Target: MoaD/ThiS family protein, MATQIVMDHSGDMRHHFDPTDAHASAEARRRFETLIAAGFTAAVRMRPGDVRRLTAFDPHADETVFFPRLVGG
Starting antibody Fv, numbered sequentially along each of VH and VL: VH: EVQLVESGGGLVQPGGSLRLSCAASGFTFSSFFMNWVRQAPGKGLEWVANIMKNNDYRYYVDSVRGRFTISRDNAKNSLYLQMNSLRAEDTAVYYCARFPVGKKPKNPKEANYWGQGTLVTVSS VL: DIQMTQSPSTLSASVGDRVTITCRASQSISSYLAWYQQKPRKAPKLLIYKASTLQSGVPSRFSGSGSGTEFTLTISSLQPDDFATYYCQQGNALPYTFGGGTKVEIK

The predicted pose of the binder on its target:
């Protein structure tokens, strides 16, 4: 199972999906694109505690994290 | 009152290691993302790394990726920066900073805060 | 990475002058820009966030404007306390890059 994790000031929202299911993967791609358009920074875990920026949906990523924008600096 | 106090700076040879600490007080540390920012002597500010509310999600500027590790201990209200394979260009004052995310702060306790900085000098 | 180009790098001014500092982003950052003031051997102090919102306790002579790629910090009537270095920072996307700074010096 793969996970998209949307972070904000109040907590996180986790979206689990089966990356081998074409319908689920297409929904995950749409969510990725929607969040990028809304200004989130996406990143994929490279190692425990280390993430790299991801500019396009990666259907093979186990965990994709979406970082919110800074508001007060 | 919100306070961030850095420590652990000093003189180190190239290739060496150093661990910085930032003690937080006056707010619920575990509820905030934390950052390190550095400033080389006579130069501008450079964002270095951030960490989410726990140790699972961390992001680094490319120049330090693989050499520096940001971490936190929420039980001790402490933020850390482990710096390995240090280079002359890492010489800087290192600031611990709290940058609010998501929505506009409603009160001063949720605002942007910086520590006073700790100096790291990497020199032969 | 989003590059932030700040100008001028140095500005000479007198008490009472209107001072304008600009910051240009290499791509749109919407309104996610902050302005900081920094004095020698001190940590930066937040002045403006979200492009135009004045931080609590900051004098009203400071104002910010802009969106997208071009942003301005204005000091309407420079005071002795305002001689410092000013930085912009974008908060739209990681890494949260800073401009190169503008030093405001006494003329």
């Amino acid at each position: 199972m793969a996970t998209q994790i949307v972070m904000d000031h109040s907590g996180d929202m986790r979206h689990h999906f089966d990356p081998t299911d074409a319908h689920a993967s297409a929904e995950a791609r749409r969510r990725f694109e929607t969040l990028i358009a809304a200004g989130f920074t996406a990143a994929v875990r490279m190692r425990p505690g280390d993430v790299r920026r991801l500019t396009a949906f990666d259907p093979h990523a186990d965990e994709t994290v979406f970082f919110p924008r800074l508001v007060g600096g | 009152e919100v306070q961030l106090v850095e420590s652990g700076g000093g003189l180190v040879q190239p290739g060496g290691s150093l661990r910085l600490s930032c003690a937080a007080s006056g707010f619920t540390f575990s509820s905030f993302f934390m950052n390190w920012v550095r400033q080389a002597p006579g130069k501008g500010l450079e964002w270095v790394a951030n960490i989410m509310k726990n140790n699972d999600y961390r992001y680094y500027v490319d120049s330090v990726r693989g050499r520096f590790t940001i971490s936190r201990d929420n039980a001790k209200n402490s933020l850390y920066l482990q710096m390995n394979s240090l280079r002359a260009e890492d010489t800087a004052v290192y600031y611990c900073a709290r940058f609010p995310v998501g929505k506009k702060p409603k009160n001063p306790k949720e605002a942007n805060y910086w520590g006073q900085g700790t100096l790291v000098t990497v020199s032969s | 990475d989003i590059q932030m180009t700040q100008s001028p790098s140095t500005l000479s001014a007198s008490v009472g002058d209107r001072v304008t500092i600009t910051c240009r982003a290499s791509q749109s950052i919407s309104s996610y820009l902050a302005w900081y003031q920094q004095k020698p051997r001190k940590a930066p102090k937040l002045l403006i966030y979200k492009a135009s919102t004045l931080q609590s306790g900051v004098p009203s002579r400071f104002s910010g404007s802009g969106s997208g790629t071009e942003f301005t910090l204005t000091i309407s009537s420079l005071q002795p306390d305002d001689f410092a270095t000013y930085y912009c920072q974008q908060g739209n996307a990681l890494p949260y890059t800073f401009g190169g700074g503008t030093k405001v010096e006494i003329k």

No laboratory measurements stand behind what follows: the structures and the binding effects alike are computational predictions.

### Step 1: VL position 94

The mutation was VL p.Leu94Phe, in CDR-L3. Predicted binding was essentially unchanged, so the parent sequence stayed as it was. Leu94 rested against the target's Phe67, and its backbone hydrogen-bonded to Thr41 and Arg53. Phe94 kept the Phe67 contact and the Arg53 bond but lost the one to Thr41. Both side chains are hydrophobic, which probably explains why the swap mattered so little.

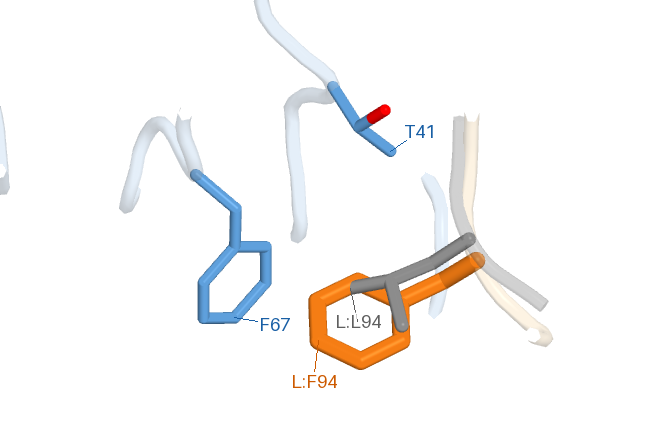
Close-up of VL p.Leu94Phe, with the old side chain in gray, the new one in orange and the target's Thr41 and Phe67 in blue. Here and below, any dashes link polar atoms that lie close in one sampled model; a bond that most other predictions lack is treated as absent in the text.

### Step 2: VH positions 50, 52 and 101

Three mutations were made together: VH p.Asn50Val and p.Met52Ile in CDR-H2, and VH p.Val101Glu in CDR-H3. The model saw no real difference, and the parent sequence was kept. Residue 50 made only slight contact with the target's Phe67 before and after. Ile52 covered Met7 and Phe67 just as Met52 had, as one might expect from exchanging one hydrophobic side chain for another. At 101, valine had sat against Pro68, while glutamate leaned on Leu70. With three changes at once, small opposing effects could be hidden.

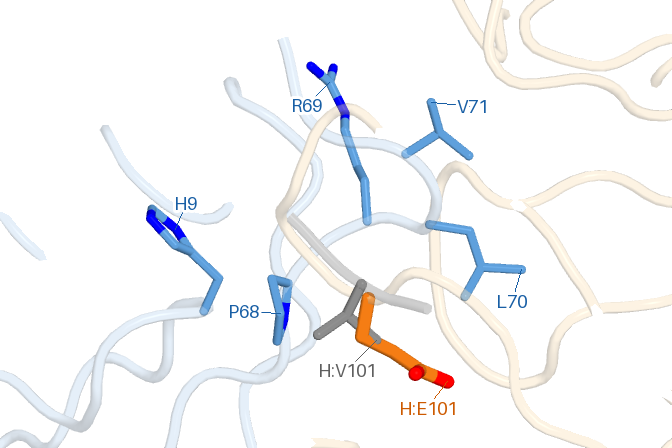
Close-up of VH p.Val101Glu, with the target's His9, Pro68, Arg69, Leu70 and Val71.

### Step 3: VH position 56, VL positions 30 and 32

This step combined VH p.Asp56Gly in CDR-H2 with VL p.Ser30Asn and p.Tyr32Leu in CDR-L1. The set was predicted to bind about as well as the parent sequence, which was retained. Asp56 had only grazed the target's Arg45 and Gly49, and Gly56 made no lasting contact. Residue 30 stayed at the margin of Arg69. Tyr32 had both hydrogen-bonded to Arg69 and lain against it; Leu32 has no hydroxyl and kept only the packing. Elsewhere, VH Lys103 gained a hydrogen bond to His9, and VH Asn112 gained one to the backbone of Gly73. These may have offset the losses.

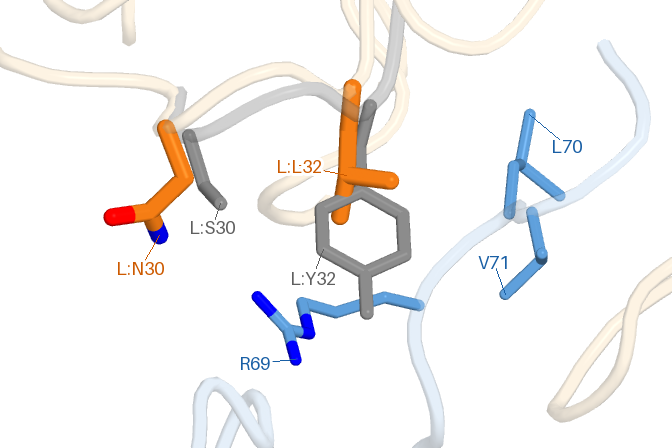
Close-up of VL p.Tyr32Leu and p.Ser30Asn, with the target's Arg69, Leu70 and Val71.

### Step 4: VH positions 100 and 101, VL position 94

The mutations were VH p.Pro100Val and p.Val101Phe in CDR-H3, with VL p.Leu94Gly in CDR-L3. The modelled interface neither improved nor deteriorated to any clear degree, and the parent sequence stood. Val100 kept the backbone pairing with the target's Val71 and added one with Gly72. Phe101 spread over Pro68, Arg69 and Leu70, where valine had touched only Pro68. Gly94, with no side chain, lost the contact with Phe67 and the backbone bond to Thr41. The extra surface in CDR-H3 may have paid for the loss in VL, though the combination cannot show that.

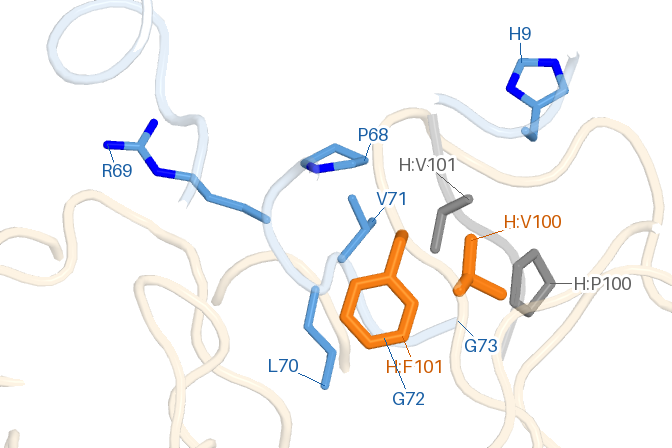
Close-up of VH p.Pro100Val and p.Val101Phe, with the target's His9, Pro68, Arg69, Leu70, Val71, Gly72 and Gly73.

### Step 5: VL position 34

Here the only mutation was VL p.Ala34Leu, in CDR-L1. Predicted binding was no stronger and no weaker, so the parent sequence was not replaced. Ala34 had only brushed the target's Gly73, whereas the larger Leu34 reached Leu70. Three VL neighbors also gained contacts: Leu46 with Gly72, Tyr49 with Val71 and Gln55 with Gly73. The contacts do not explain why all this added nothing.

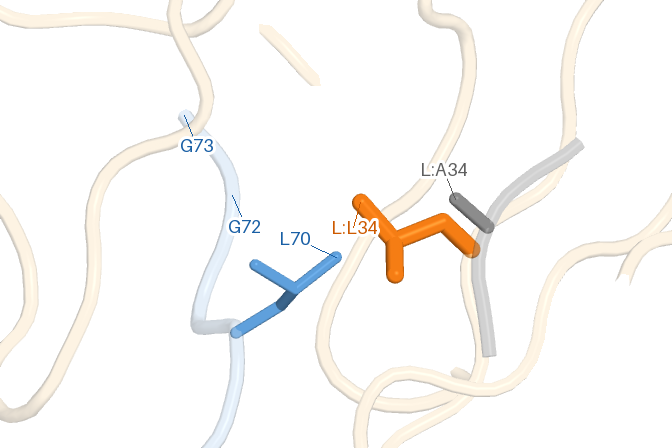
Close-up of VL p.Ala34Leu, with the target's Leu70, Gly72 and Gly73.

### Step 6: VH position 102

The mutation was VH p.Gly102Pro, in CDR-H3. This variant was predicted to bind worse, and the parent sequence was kept. Gly102 had formed a backbone-to-backbone hydrogen bond with the target's Arg69. With proline there, the model could no longer place the residue with confidence. Proline is stiffer than glycine and lacks a backbone NH, so it probably disturbed this backbone-mediated contact.

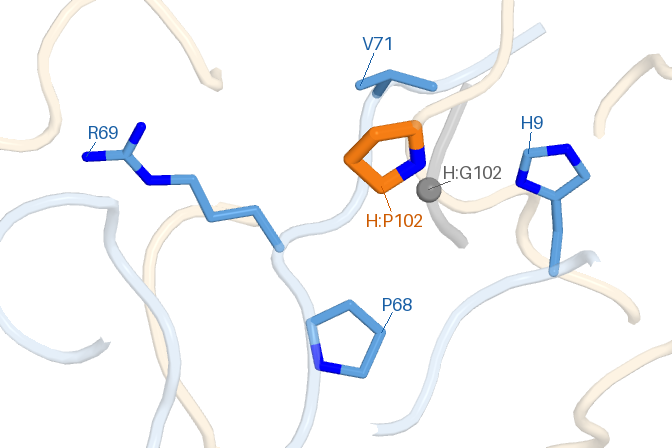
Close-up of VH p.Gly102Pro, with the target's His9, Pro68, Arg69 and Val71.

### Step 7: VL position 91

VL p.Gly91Asp changed a CDR-L3 residue. By the model, the variant was neither more nor less likely to bind, and the parent sequence remained. The backbone pairing between residue 91 and the target's Leu70 survived. Asp91 also touched Leu70 and Gly73, and VH Asn112 gained a hydrogen bond to the backbone of Gly73. A charged side chain probably gains little from a hydrophobic neighbor such as Leu70.

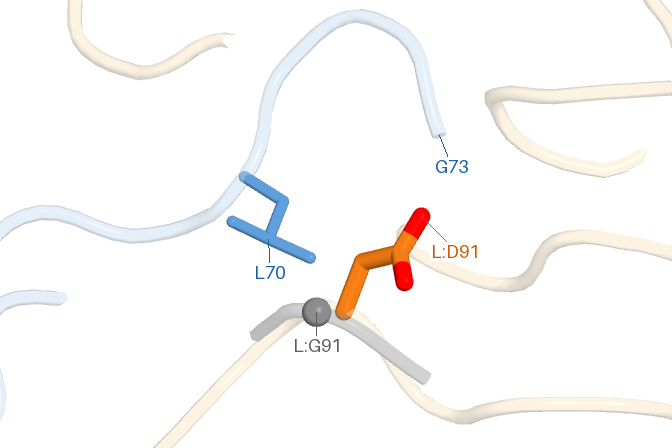
Close-up of VL p.Gly91Asp, with the target's Leu70 and Gly73.

### Step 8: VH position 58, VL positions 32 and 94

Three mutations were combined: VH p.Arg58Gln in CDR-H2, VL p.Tyr32Phe in CDR-L1 and VL p.Leu94Phe in CDR-L3. Predicted binding held level, and the parent sequence was unchanged. Arg58 had lain against the target's Gly49; Gln58 made only light contact with Gly49, Asp50 and Val51. Phe32 lost the hydrogen bond to Arg69 but covered Arg69 and Val71. Phe94 stayed on Phe67 without its backbone bonds to Thr41 and Arg53. Elsewhere, VH Val101 gained contact with Arg69, while VH Arg65 no longer rested on Arg52. Broader aromatic contact may have balanced the lost hydrogen bonds.

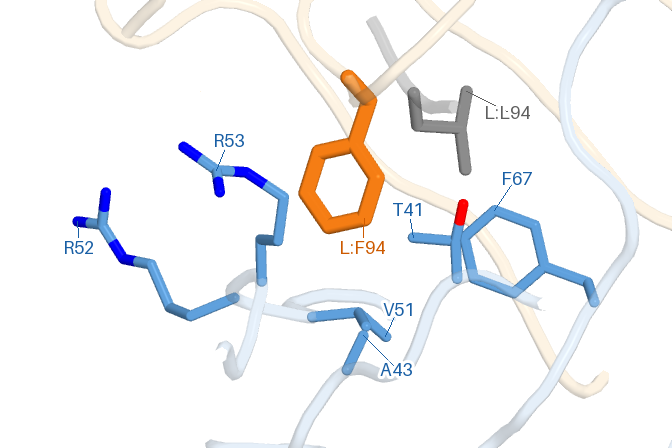
Close-up of VL p.Leu94Phe, with the target's Thr41, Ala43, Val51, Arg52, Arg53 and Phe67.

### Step 9: VH position 58

This time VH p.Arg58Ala, in CDR-H2, was made alone. Predicted binding was stronger, and the variant became the new parent sequence. Arginine's contact with the target's Gly49 gave way to faint touches on Gly49, Val51 and Phe67. Fewer contacts cannot account for a gain, so its cause stays open; the long, charged side chain was evidently not needed in the model.

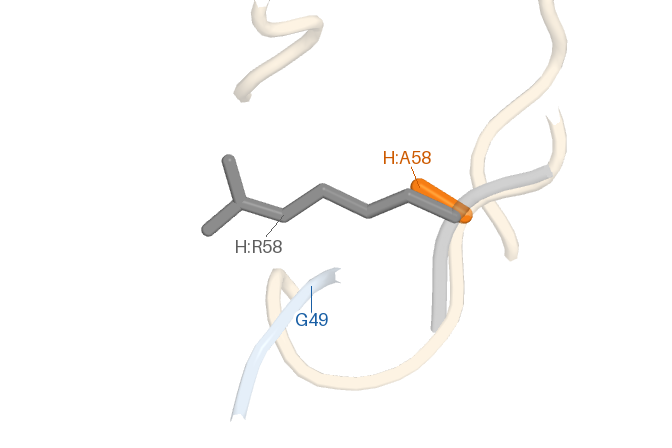
Close-up of VH p.Arg58Ala, with the target's Gly49.

### Step 10: VL position 93

The mutation was VL p.Ala93Ile, in CDR-L3. It left predicted binding where it was, and the parent sequence from step 9 was kept. Ala93 had barely met the target's Thr41 and Arg53, while Ile93 settled against Arg53. A hydrophobic side chain beside a charged one offers no charge pairing, which may be why the added contact counted for little.

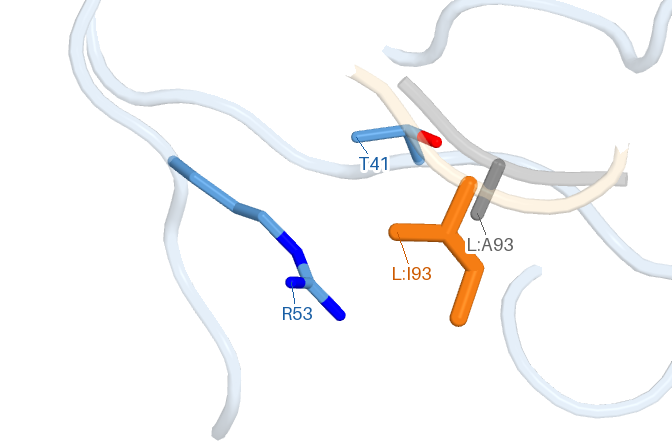
Close-up of VL p.Ala93Ile, with the target's Thr41 and Arg53.

### Step 11: VH position 33

VH p.Phe33Trp swapped one aromatic residue for a larger one in CDR-H1. The modelled interface deteriorated, and the parent sequence was retained. Phe33 had covered the target's Met7 and Pro68; Trp33 covered both and Phe67 as well. The contact list therefore does not explain the loss. Crowding by the bulkier ring is possible, but only an inference.

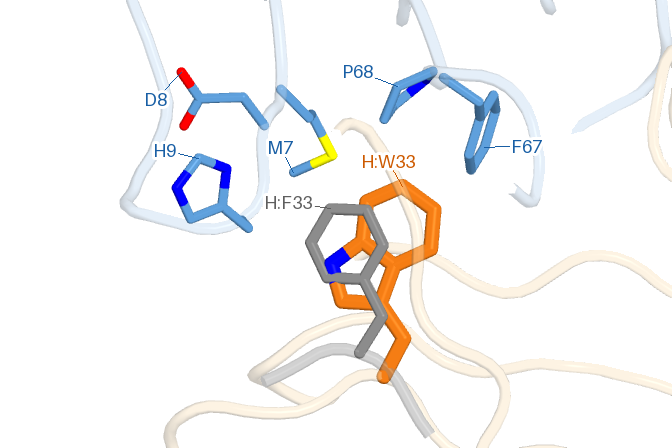
Close-up of VH p.Phe33Trp, with the target's Met7, Asp8, His9, Phe67 and Pro68.

### Step 12: VH positions 100 and 104, VL position 94

The mutations were VH p.Pro100Val and p.Lys104Pro in CDR-H3, plus VL p.Leu94Pro in CDR-L3. Together they were predicted to bind better, and all three entered the parent sequence. Val100 kept its backbone pairing with the target's Val71 and moved its packing from Gly72 to Gly73. Pro104 lay against Val71, which Lys104 had scarcely met. Pro94 kept its contacts with Thr41 and Phe67 but lost the backbone bond to Thr41.

Elsewhere, VH Ala58 gained a backbone pairing with Val51, Phe33 shifted from Pro68 to Phe67, Pro105 shifted from Gly72 to Gly73, and Tyr59 left Phe67. Replacing a charged lysine with a nonpolar residue beside Val71 may have helped, but no single mutation can be credited.

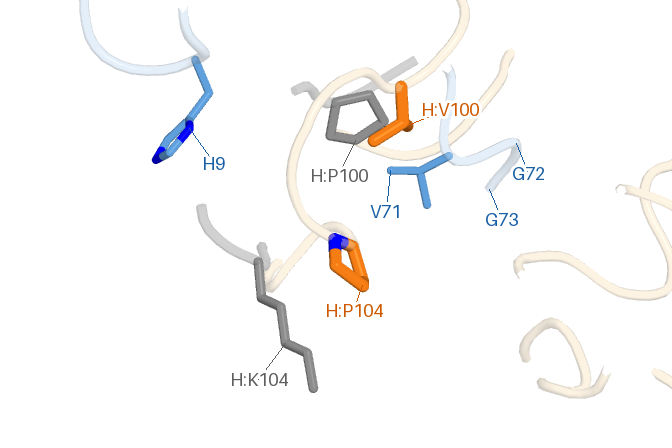
Close-up of VH p.Pro100Val and p.Lys104Pro, with the target's His9, Val71, Gly72 and Gly73.

### Step 13: VH position 53

The mutation was VH p.Lys53Arg, in CDR-H2. Predicted binding was far stronger, and the variant became the parent sequence. Lys53 had made only marginal contact with the target's Asp8, His9 and Gly11. Arg53 hydrogen-bonded to the backbone of all three, lay against Gly11 and formed a salt bridge with Asp12. VH Tyr57 also gained a hydrogen bond to Arg14.

Some packing was lost: VH Val100 from Gly73, VH Val101 from Leu70 and VL Leu46 from Gly73. Both lysine and arginine are positively charged, so the likely advantage is arginine's ability to make several hydrogen bonds at once.

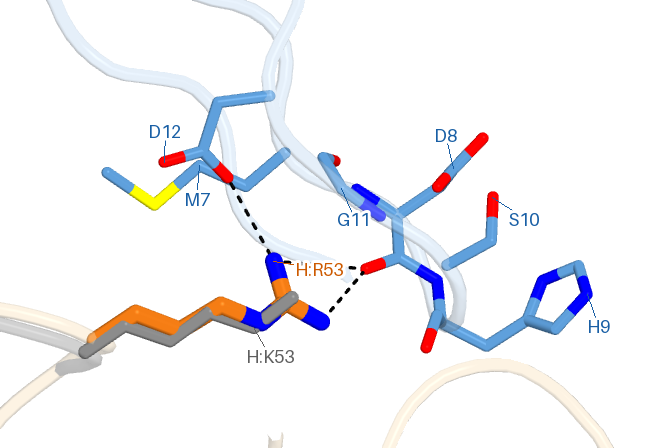
Close-up of VH p.Lys53Arg, with the target's Met7, Asp8, His9, Ser10, Gly11 and Asp12.

### Step 14: VH position 104

VH p.Pro104Val revisited the CDR-H3 position changed in step 12. The model gave it no advantage or penalty, and the parent sequence kept Pro104. Proline had rested on the target's Val71, which valine only just reached, while VH Asn112 gained contact with Gly73. Both residues are nonpolar, so proline's particular shape does not seem essential here.

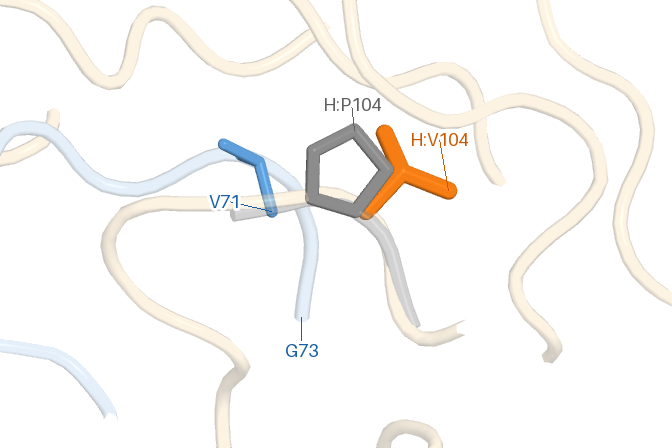
Close-up of VH p.Pro104Val, with the target's Val71 and Gly73.

### Step 15: VL position 92

The mutation was VL p.Asn92His, in CDR-L3. Predicted binding was much the same, and the parent sequence was not changed. His92 preserved the hydrogen bond to the target's Arg69 and added a backbone bond to Thr41. VH Tyr59 gained a hydrogen bond to the backbone of Arg53, VH Val101 regained Leu70, and VH Asn112 touched Gly73.

Against that, VH Arg53 lost its bond to the backbone of His9, Asn112 lost its bond to the backbone of Gly72, and VL Pro94 came away from Thr41. Both side chains are polar, which fits the preserved Arg69 bond and the level result.

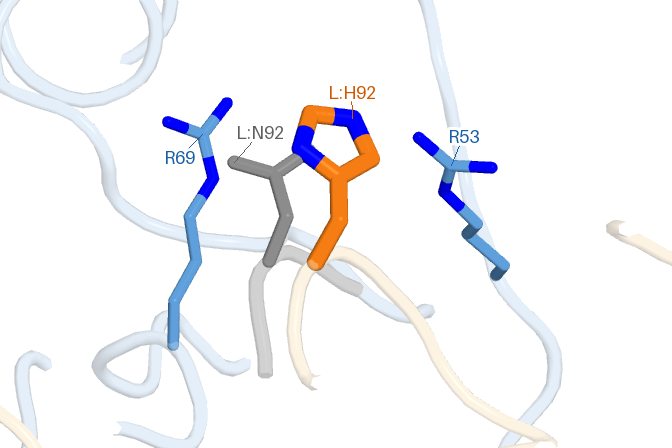
Close-up of VL p.Asn92His, with the target's Arg53 and Arg69.

### Step 16: VH position 57, VL positions 91 and 92

This step joined VH p.Tyr57Ala in CDR-H2 with VL p.Gly91Val and p.Asn92Asp in CDR-L3. The combination was predicted to bind far worse, and the parent sequence was kept. Tyr57 had covered the target's Ile5, Met7, Arg45, Val51, Glu63 and Val65, with hydrogen bonds to Arg14 and Glu63. Ala57 touched only Val65.

In VL, Val91 kept the backbone pairing with Leu70 and packed against it, and Asp92 replaced a hydrogen bond to Arg69 with a salt bridge. Around them, VH Met52 traded Phe67 for Ile5 and Asp12, Phe33 left Phe67, and Arg53 lost its bond to the backbone of Gly11 while its own backbone bonded to Asp12. Losing the large aromatic side chain is the likeliest cause, but the step did not isolate it.

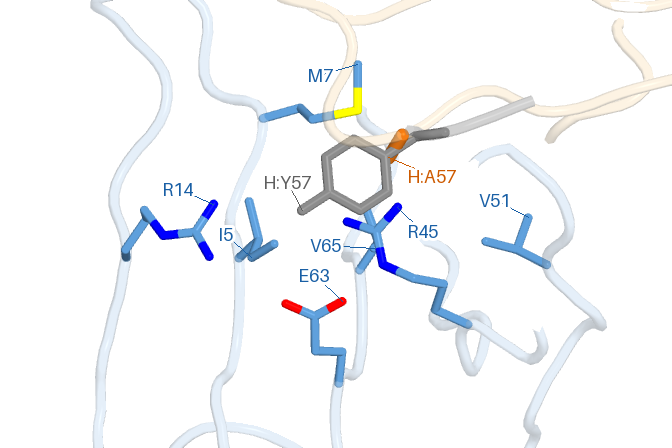
Close-up of VH p.Tyr57Ala, with the target's Ile5, Met7, Arg14, Arg45, Val51, Glu63 and Val65.

### Step 17: VH position 111

The mutation was VH p.Ala111Ser, in CDR-H3. Predicted binding did not move appreciably, and the parent sequence stayed in place. Ala111 had no lasting contact with the target; Ser111 touched Gly73, and VH Val100 gained contact with Val71. Serine is only slightly larger than alanine, so a small effect is unsurprising.

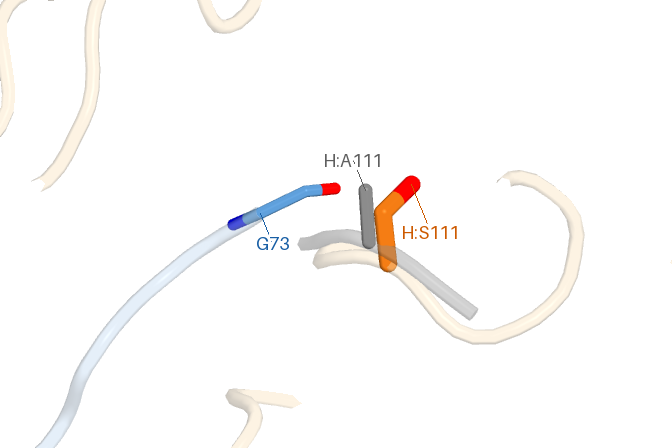
Close-up of VH p.Ala111Ser, with the target's Gly73.

### What this target wants from a binder

The best design overall was the parent sequence set in step 13. It carried VH p.Lys53Arg, p.Arg58Ala, p.Pro100Val and p.Lys104Pro with VL p.Leu94Pro, and was predicted to bind far better than the starting Fv.

Final Fv: VH: EVQLVESGGGLVQPGGSLRLSCAASGFTFSSFFMNWVRQAPGKGLEWVANIMRNNDYAYYVDSVRGRFTISRDNAKNSLYLQMNSLRAEDTAVYYCARFVVGKPPKNPKEANYWGQGTLVTVSS VL: DIQMTQSPSTLSASVGDRVTITCRASQSISSYLAWYQQKPRKAPKLLIYKASTLQSGVPSRFSGSGSGTEFTLTISSLQPDDFATYYCQQGNAPPYTFGGGTKVEIK

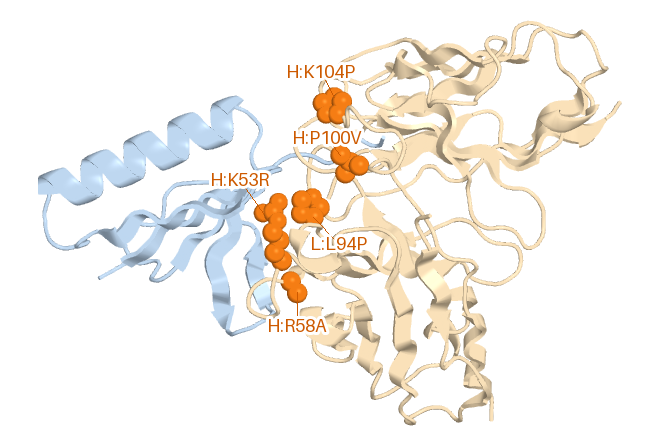
The whole final complex, with the target in pale blue, the binder in pale orange and the side chains that differ from the start as orange spheres.

The predictions favor arginine at VH 53, where the target offers backbone groups at Asp8, His9 and Gly11 beside the acidic Asp12. This is the clearest lesson, because the mutation was tested alone and its effect was large. VH 57 appears to need a large aromatic side chain that can also hydrogen-bond, as tyrosine does across Ile5, Met7, Val51 and Val65 and to Arg14 and Glu63. That lesson is less certain, since Tyr57 was lost alongside two VL mutations.

At VH 33, phenylalanine was favored over the larger tryptophan. At VH 58, small alanine was favored over arginine, though the contacts do not say why. VH 102 should stay glycine rather than proline, to protect the backbone pairing with Arg69.

The target's tail, from Pro68 to Gly73, is met largely by backbone pairing and nonpolar contact. Valine at VH 100 and a nonpolar residue at VH 104 suit it in the model, but their benefit came only in combination with VL p.Leu94Pro. Proline and valine were equivalent at VH 104.

VL looked more forgiving. Single mutations at 34, 91, 92, 93 and 94 changed little, and leucine or phenylalanine could replace Tyr32 within combinations that held level. Asn92 or His92 can keep the hydrogen bond to Arg69.

What to avoid, then, is proline at VH 102, extra bulk at VH 33 and, probably, the loss of the aromatic ring at VH 57. Added contacts alone are a poor guide: several mutations gained them without any predicted benefit.